Designing an antibody Fv against a HotDog ACOT-type domain-containing protein

An arginine projects from a helix of the target, a HotDog ACOT-type domain-containing protein, and meets both the heavy chain (HC) and the light chain (LC) of an antibody Fv. The rest of the site spans that helix, neighboring strands and a few loop residues.

Target sequence: MDAAKRAADSRVSLAIITDPGQANSFGTLHGGVMLRLADECGAVAALRHASGGRITTAAIDSMTFLGPVYVGERVELAAEITYVGRSSLEARIEIFAEPLDRAQRRMVALGYGLYVALDDEGHPRPVPPLLLETASDHRTALAAKARQAVRLARRAEAAATEESESESP

Starting Fv: VH: QVQLVQSGAEVKKPGASVKVSCKASGYNFLLAVINWVRQAPGQGLEWMGDIYPEVGLTQYDKKFQGRVTMTRDTSISTAYMELSRLRSDDTAVYYCARDIQRITITQGMDVWGQGTTVTVSS VL: DIQMTQSPSFLSASVGDRVTITCRASQGISNDLAWYQQKPEKAPKRLIYAASNLSSGVPSRFSGSGSGTEFTLTISSLQPEDFATYYCQQNYDWPVTFGQGTKLEIK

The two are predicted to dock like this:
Amino acid sequence: MDAAKRAADSRVSLAIITDPGQANSFGTLHGGVMLRLADECGAVAALRHASGGRITTAAIDSMTFLGPVYVGERVELAAEITYVGRSSLEARIEIFAEPLDRAQRRMVALGYGLYVALDDEGHPRPVPPLLLETASDHRTALAAKARQAVRLARRAEAAATEESESESP
Amino acid sequence: QVQLVQSGAEVKKPGASVKVSCKASGYNFLLAVINWVRQAPGQGLEWMGDIYPEVGLTQYDKKFQGRVTMTRDTSISTAYMELSRLRSDDTAVYYCARDIQRITITQGMDVWGQGTTVTVSS
Amino acid sequence: DIQMTQSPSFLSASVGDRVTITCRASQGISNDLAWYQQKPEKAPKRLIYAASNLSSGVPSRFSGSGSGTEFTLTISSLQPEDFATYYCQQNYDWPVTFGQGTKLEIK
């Protein structure tokens, strides 16, 4: 019996100090590095909710960049599970940057990772439901359900287009 | 600069409706909840409800359920609050206020509109 | 609904005094509490969020503490511009609720 788990119990953080090898030609952190770190952070949140095992990334959906990250800054990521289906999970991922010489932390990106929990044989397996306690929990879960509905509609539209094309000559 | 700019003062008769606007600028409108809070003369702050613009999700205090409608137009970054079947005790200043959603730390209402005075009298 | 009760409702103090305002929640709200300052005919201004974090631009003489059900706003050295009404607010559960307010007068 899978007891519901709090979103806060899945909360994780990851921090790095950026270096020149991670920069683009303008001296700011490469967007691909931020996406990789976001995926890693979200995957750990998914693992915590699913109580370990295997997690695979299905997508990094809708990453919003709010400002640049400069080489040498501290980058901190935070992730938390916002939605679960039967075997799927969504994590919200927030990214902050901070100069090393002062405590001026600012949000620089926000996005969502989609993950699937797998058993030892690589098949989707069930995950615990979310326990919603606060107004913020309920709002977050409802918004995540709305995002998931859009994803499923896009997947169905893509499948219908593919079937139509295969039925043509 | 983050700003919430509200529509001007309104004078209404009992039984009428009022619709107050709240135009946001300086931030991503979709990423913050907009709260509506009112304050009757000489009284404290009273939460009426909120809207999450990303999906249009609303939550209302039971006191206003059935009389209040909160909406938004994301193309112009504007939230609206409409209160119907006005009574004299609805005379108040109506504020919009944003609450940025964060994982690790609750924010509260960090930016407030200037307020809209609604006067309900015969 | 979570009731927020402030104490005292009215406070008079001199410039330079240390002032403490207490807010009590009717159930546990973790640290999901904010403090606001409101001057006459002005919108409220957030002073403190998450019980203890100082908002940007707010003087360091303001501080907040507490968790669960009991919270405190402290002004370490009162200034003339601190004359205002102060509100606490929880956002732990719907509906969002405010304390009844504490009016602070400077002698």
């Amino acid at each position: 019996m899978d007891a519901a788990k709090r979103a806060a119990d899945s909360r994780v953080s990851l921090a790095i100090i950026t270096d020149p090898g991670q920069a683009n030609s303008f001296g700011t952190l490469h967007g691909g590095v931020m996406l990789r770190l976001a995926d890693e952070c979200g995957a750990v949140a998914a693992l915590r909710h699913a109580s370990g095992g295997r997690i695979t990334t299905a997508a990094i959906d809708s990453m919003t960049f709010l400002g640049p990250v400069y080489v040498g800054e501290r980058v901190e990521l935070a992730a938390e599970i916002t939605y679960v289906g039967r075997s799927s999970l969504e994590a919200r991922i927030e990214i902050f940057a901070e100069p090393l010489d002062r405590a001026q932390r600012r949000m620089v990106a926000l996005g969502y990772g989609l993950y699937v929990a797998l058993d030892d044989e690589g098949h989707p397996r069930p995950v615990p439901p979310l326990l919603l306690e606060t107004a913020s929990d309920h709002r977050t879960a409802l918004a995540a359900k709305a995002r998931q509905a859009v994803r499923l509609a896009r997947r169905a539209e893509a499948a219908a287009t593919e079937e139509s094309e295969s039925e043509s000559p | 600069q983050v700003q919430l700019v509200q529509s001007g003062a309104e004078v209404k008769k009992p039984g009428a409706s009022v619709k107050v606007s709240c135009k946001a600028s300086g931030y991503n409108f979709l990423l913050a909840v907009i709260n509506w809070v009112r304050q009757a003369p000489g009284q404290g702050l009273e939460w009426m409800g909120d809207i999450y613009p990303e999906v249009g999700l609303t939550q209302y205090d039971k006191k206003f359920q059935g009389r209040v409608t909160m909406t938004r137009d994301t193309s112009i970054s504007t939230a609206y609050m409409e209160l119907s079947r006005l009574r004299s005790d609805d005379t108040a200043v109506y504020y919009c206020a944003r609450d940025i959603q964060r994982i690790t730390i609750t924010q509260g209402m960090d930016v407030w509109g200037q307020g809209t005075t609604v006067t309900v009298s015969s | 609904d979570i009731q927020m009760t402030q104490s005292p409702s009215f406070l008079s103090a001199s410039v330079g005094d240390r002032v403490t305002i207490t807010c009590r929640a009717s159930q546990g709200i973790s640290n999901d509490l904010a403090w606001y300052q409101q001057k006459p005919e002005k919108a409220p201004k957030r002073l403190i969020y998450a019980a203890s974090n100082l908002s940007s631009g707010v003087p360091s003489r303001f501080s907040g503490s507490g968790s669960g059900t009991e919270f405190t706003l402290t002004i370490s050295s009162l200034q003339p511009e601190d004359f205002a009404t102060y509100y606490c607010q929880q956002n732990y559960d719907w509906p969002v609720t405010f304390g009844q307010g504490t009016k602070l007068e400077i002698k």

Numbering runs sequentially along each chain, with no antibody scheme, and the arginine is target Arg139. All structures and changes in binding here come from computation, not experiment. Each variant is built on and compared with the incumbent, the best design so far.

1. What happens when HC Val33 is mutated to Tyr? Result: Predicted affinity falls. Either side chain at this CDR-H1 position rests against target Arg139. LC Asn91 gains a hydrogen bond to that arginine, but HC Val55 leaves target Ala143 and HC Arg102 nears the like charge of target Arg92. The larger ring may shift the fit.

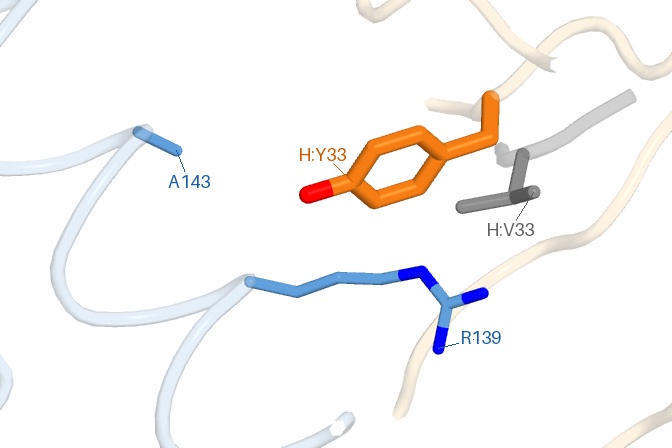
HC Val33 to Tyr near target Arg139 and Ala143, with the old side chain gray, the new one orange and target residues blue. Only one of the repeated predictions is pictured each time, with dashes for its possible hydrogen bonds; the text counts only contacts that most of the models share.

2. How does HC Val55 to Phe fare in CDR-H2? Result: It ranks about level and is not kept. The ring retains valine's contacts with target Ala143 and Ala146 and also reaches target Arg147. The helix apparently has room for it, but the added contact brings no clear gain.

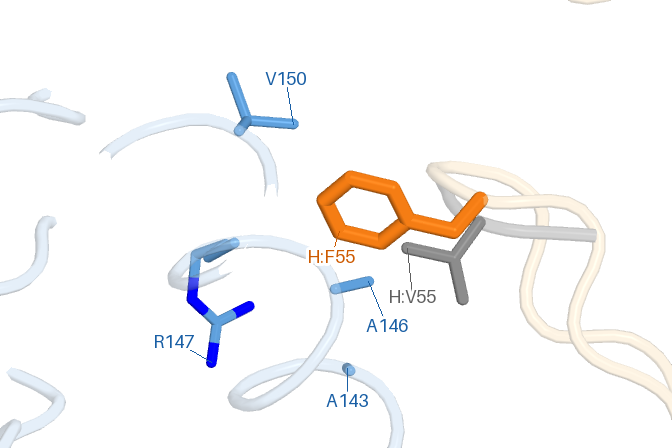
HC Val55 to Phe beside target Ala143, Ala146, Arg147 and Val150.

3. What follows from HC Gln101 to Asn in CDR-H3? Result: The mutation is computed to be strongly unfavorable. Gln101 makes a backbone hydrogen bond with target Arg92, whereas the variant has no reliable bound arrangement. That bond alone does not explain why a slightly shorter side chain costs so much.

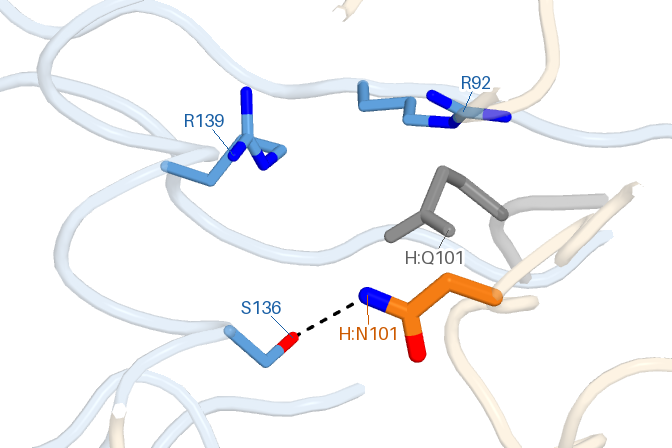
HC Gln101 to Asn with target Arg92, Ser136 and Arg139.

4. What does HC Val33 to Pro do? Result: It ranks far lower. Valine lies against target Arg139, but with proline the Fv cannot be placed with confidence. Proline restricts the backbone and lacks an amide hydrogen, so it may distort CDR-H1.

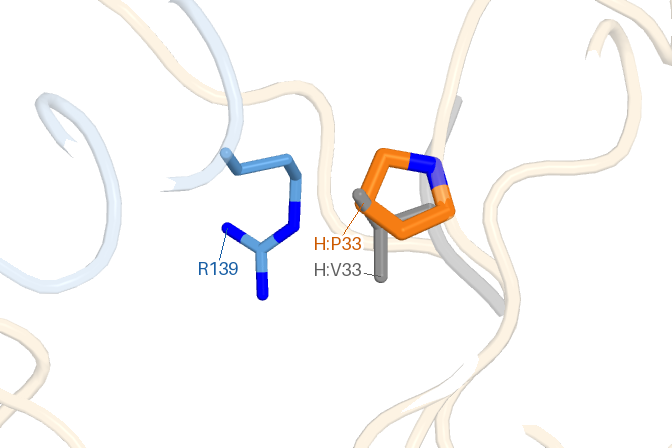
HC Val33 to Pro near target Arg139, with the variant overlaid on the incumbent's pose.

5. How do HC Glu54 to Val, HC Arg102 to Met and LC Tyr92 to Gln act together? Result: The calculation heavily disfavors them. In the incumbent, HC Glu54 forms a salt bridge with target Arg147, HC Arg102 lies on target Phe96 and Met107, and LC Tyr92 meets target Thr134 and Ala135. The variant has no dependable pose, and no single mutation can be blamed.

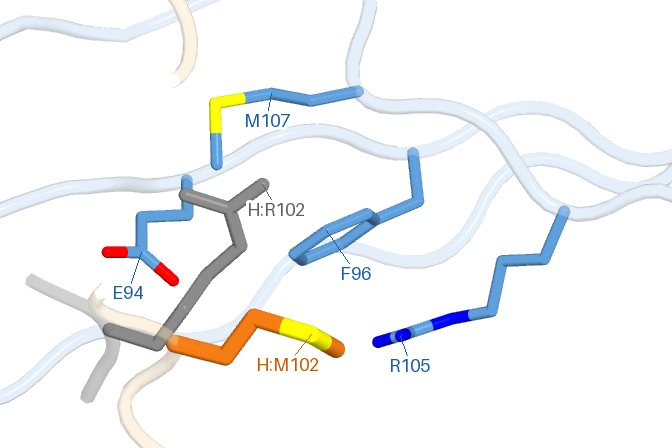
HC Arg102 to Met with target Glu94, Phe96, Arg105 and Met107.

6. What is the effect of LC Val96 to Phe in CDR-L3? Result: Predicted affinity rises, and this variant becomes the incumbent. Valine has no lasting contact with the target, while phenylalanine reaches target Ala135 at the start of the helix. The ring probably fills space left open beside that small nonpolar residue.

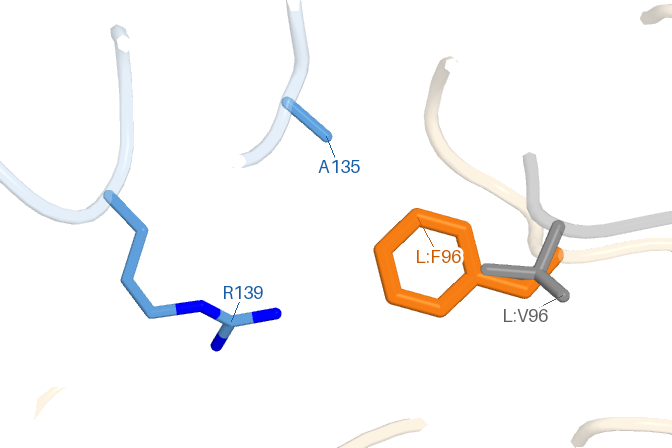
LC Val96 to Phe beside target Ala135 and Arg139.

7. Where does HC Glu54 to Tyr rank? Result: It ranks far below the incumbent. Glutamate pairs with target Arg147, and with tyrosine no trustworthy complex emerges. Losing the negative charge, adding bulk, or both could be responsible.

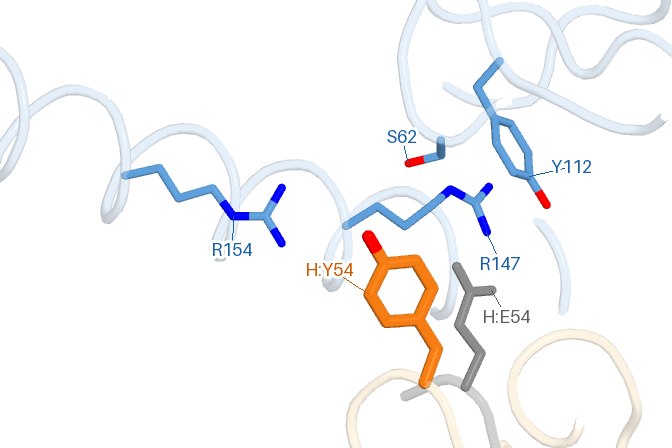
HC Glu54 to Tyr with target Ser62, Tyr112, Arg147 and Arg154.

8. What comes of combining HC Val33 to Asn, HC Glu54 to Gln and HC Gln59 to Trp? Result: The set is expected to hurt greatly. Beforehand, Val33 touches target Arg139, Glu54 pairs with target Arg147 and Gln59 has no steady partner. Afterward, the binding mode is uncertain. Removing the charge at HC 54 is again a suspect, though the other mutations may contribute.

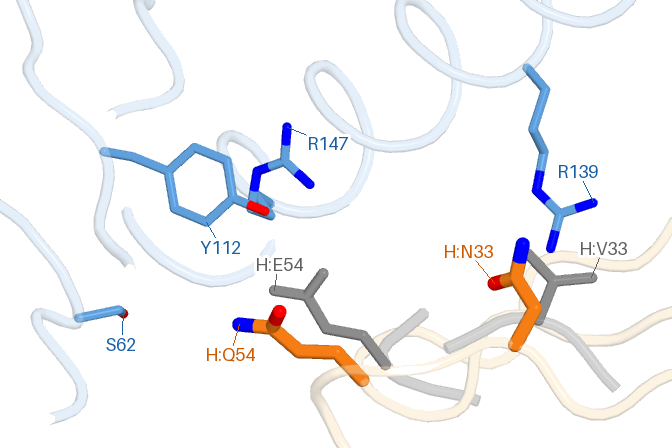
HC Glu54 to Gln and HC Val33 to Asn with target Ser62, Tyr112, Arg139 and Arg147.

9. How does the design respond to HC Asp50 to Ile in CDR-H2? Result: Predicted affinity falls steeply. Aspartate forms a salt bridge with target Arg139, and the isoleucine variant finds no convincing pose. A hydrocarbon side chain presumably leaves the arginine's charge uncompensated.

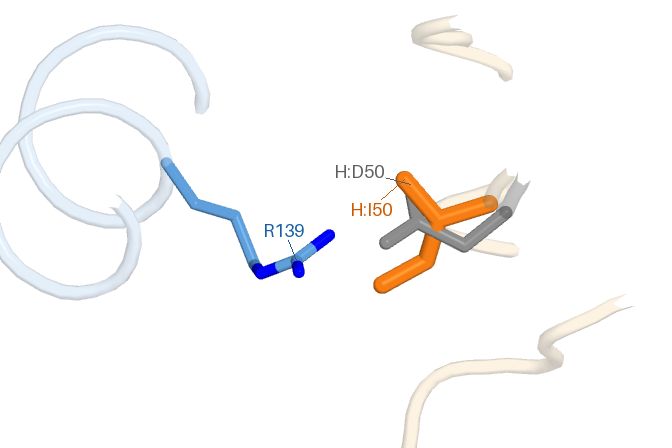
HC Asp50 to Ile near target Arg139, with the variant overlaid on the incumbent's pose.

10. What about HC Val55 to Phe together with HC Asp99 to Glu and LC Asp93 to Asn? Result: The calculation favors the set, and all three mutations carry forward. HC Phe55 adds contact with target Arg147, and HC Glu99 grazes target Arg139 where aspartate had no steady contact. LC Asp93 only brushed target Ala135, but Asn93 hydrogen-bonds to its backbone and leans on target Thr134. Elsewhere, HC Leu57 trades target Arg139 for Ala143, and HC Thr104 meets target Arg11. Phe55 alone was neutral in variant 2, and the gain cannot be assigned to any one mutation.

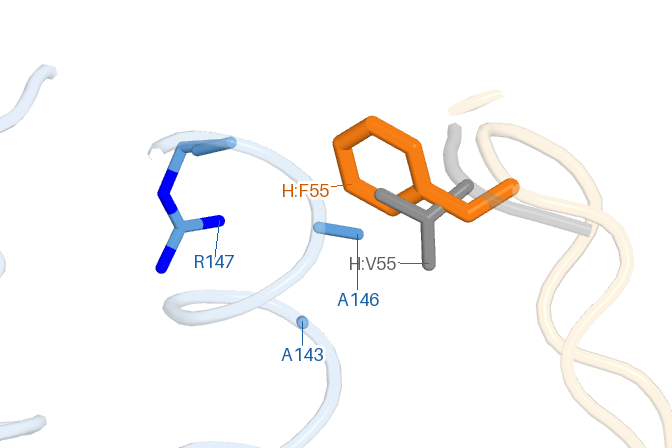
HC Val55 to Phe beside target Ala143, Ala146 and Arg147.

11. What does HC Asp50 to Asn change? Result: It is computed to be very unfavorable. The salt bridge to target Arg139 dwindles to a faint touch, and HC Phe55 loses target Ala143. Asparagine has nearly aspartate's shape, so this variant and the isoleucine one both suggest that the charge is what matters.

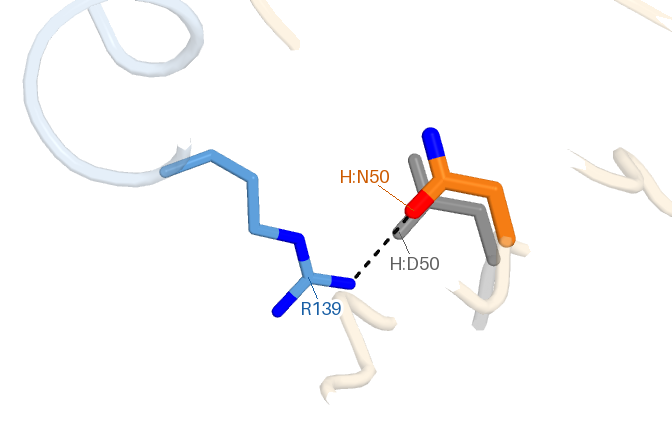
HC Asp50 to Asn beside target Arg139.

12. How does HC Ile103 to Val in CDR-H3 compare? Result: It ranks lower. Valine keeps the backbone hydrogen bonds to target Arg11 and Glu94 and much of the packing, but no longer reaches target Ala78 and Ala79. HC Thr104 also slips off target Arg11. Isoleucine's extra carbon seems to complete the fit against the strands.

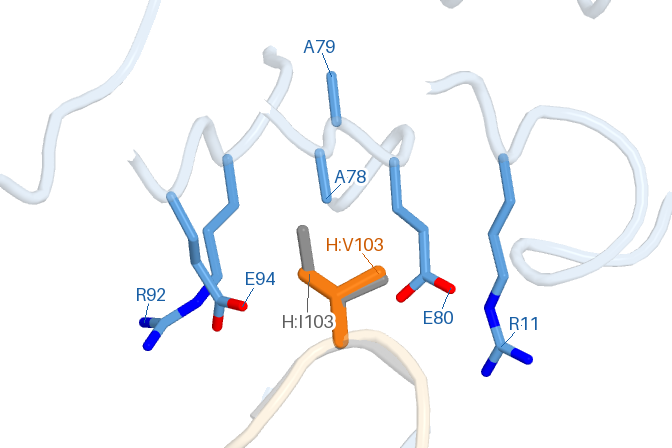
HC Ile103 to Val among target Arg11, Ala78, Ala79, Glu80, Arg92 and Glu94.

13. What happens with LC Tyr92 to Pro? Result: The mutation is expected to hurt. The hydrogen bond between this residue's backbone and that of target Ala135 survives, but contact with target Thr134 disappears. The ring's packing probably contributes, although proline may also strain CDR-L3.

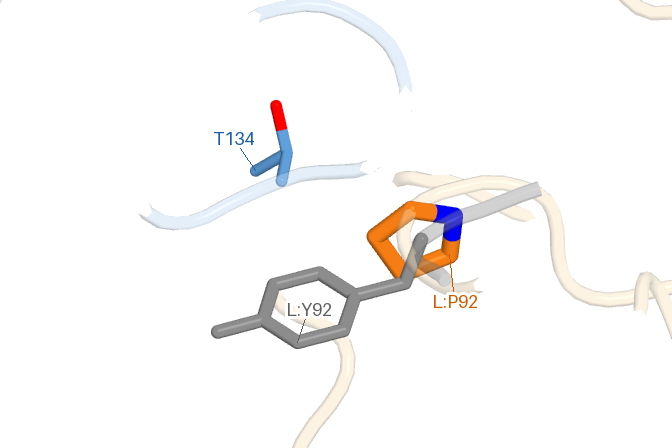
LC Tyr92 to Pro beside target Thr134.

14. Where do HC Phe55 to Val, HC Thr104 to Asn and LC Asp32 to Pro leave the design? Result: Predicted affinity is about unchanged, and the incumbent stays. HC Val55 gives up target Arg147, and LC Pro32 drops a marginal contact with target Thr134. HC Asn104 still lies against target Arg11 and adds a hydrogen bond to it, while HC Ile103 loses its own. These effects may cancel, or each may be small.

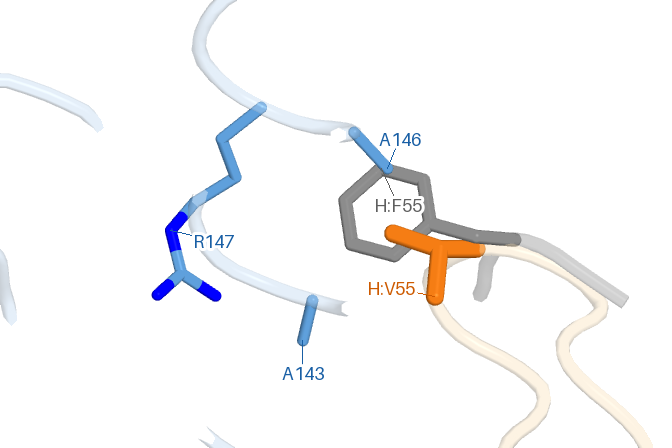
HC Phe55 to Val beside target Ala143, Ala146 and Arg147.

15. What is the outcome of HC Ile103 to Ala? Result: Predicted affinity falls sharply. Isoleucine nestles among target Arg11, Ala78, Ala79, Glu80, Arg92 and Glu94, whereas alanine only skims the last of these. A new hydrogen bond from HC Gln101 to target Arg139 does not compensate. Taken with valine, this suggests a penalty that grows as the side chain shrinks.

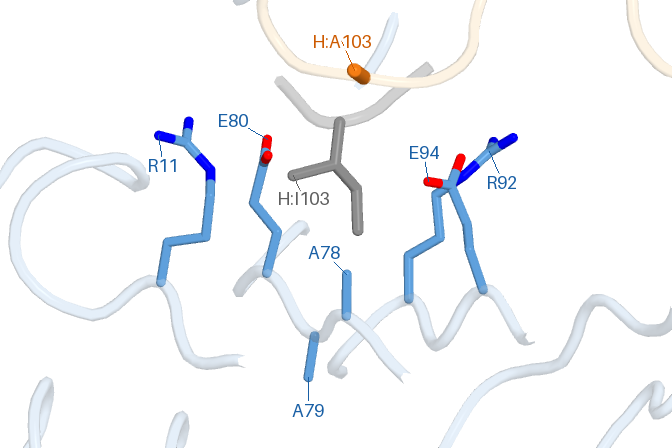
HC Ile103 to Ala among target Arg11, Ala78, Ala79, Glu80, Arg92 and Glu94.

16. How does HC Val33 to Asp fare? Result: It is computed to be roughly neutral and is not adopted. Packing against target Arg139 becomes a salt bridge, and HC Tyr52 and Leu57 also contact the arginine, while HC Thr104 loses target Arg11. With HC Asp50 already paired there, a second acid may only just repay the cost of shedding its water.

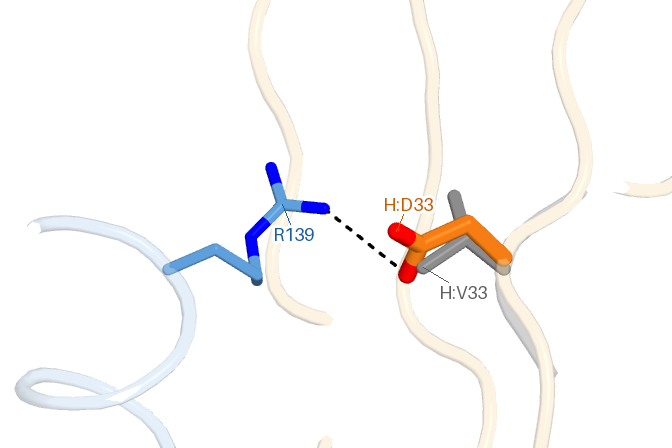
HC Val33 to Asp beside target Arg139.

17. What follows from HC Thr104 to Gly? Result: The variant ranks higher and becomes the incumbent. Threonine rests on target Arg11, while glycine hardly reaches it, and HC Ile103 loses its backbone hydrogen bond to that arginine. The contacts do not explain the gain. Glycine's backbone freedom might let CDR-H3 settle with less strain.

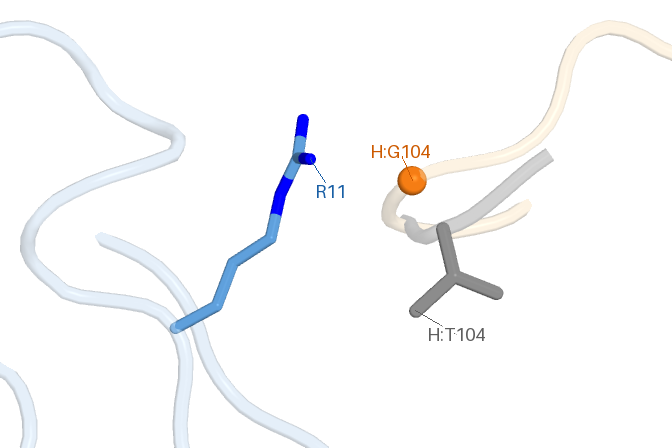
HC Thr104 to Gly beside target Arg11.

The best design overall is variant 17, which carries HC Val55 to Phe, HC Asp99 to Glu, HC Thr104 to Gly, LC Asp93 to Asn and LC Val96 to Phe. Its predicted affinity is far above that of the start, and its interface is modelled with confidence.

Final Fv: VH: QVQLVQSGAEVKKPGASVKVSCKASGYNFLLAVINWVRQAPGQGLEWMGDIYPEFGLTQYDKKFQGRVTMTRDTSISTAYMELSRLRSDDTAVYYCAREIQRIGITQGMDVWGQGTTVTVSS VL: DIQMTQSPSFLSASVGDRVTITCRASQGISNDLAWYQQKPEKAPKRLIYAASNLSSGVPSRFSGSGSGTEFTLTISSLQPEDFATYYCQQNYNWPFTFGQGTKLEIK

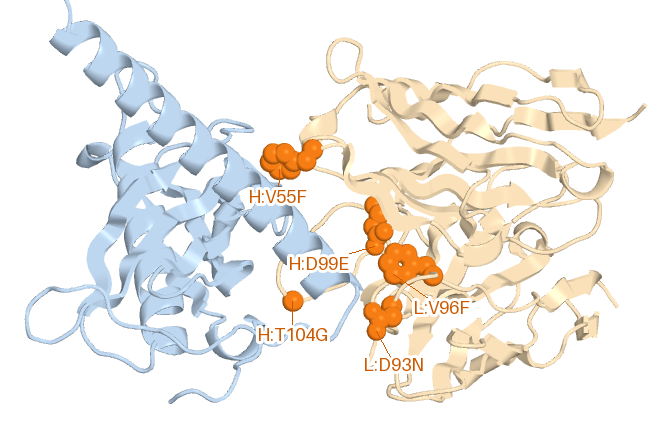
The final complex, with the target pale blue, the binder pale orange and side chains that differ from the start as orange spheres.

Against this target, the predictions favor an acid at HC 50 to pair with target Arg139 and a full-sized isoleucine at HC 103 against the strands. They also prefer glutamine to asparagine at HC 101 and glycine to threonine at HC 104. Every variant replacing HC Glu54 ranks far lower, although only one changes it alone and its salt bridge is not among the final model's steady contacts.

Along the helix and the loop before it, the calculation favors aromatic packing, with LC Phe96 on target Ala135 and LC Tyr92 on target Thr134. HC Phe55, HC Glu99 and LC Asn93 are supported only as a group. HC Leu31, Tyr52, Leu57 and Arg102 and LC Trp94 also line the interface, but none is tested alone.

The predictions argue against neutralizing HC 50, shrinking HC 103, or placing proline at LC 92. At HC 33, they favor a compact valine or aspartate over tyrosine or proline.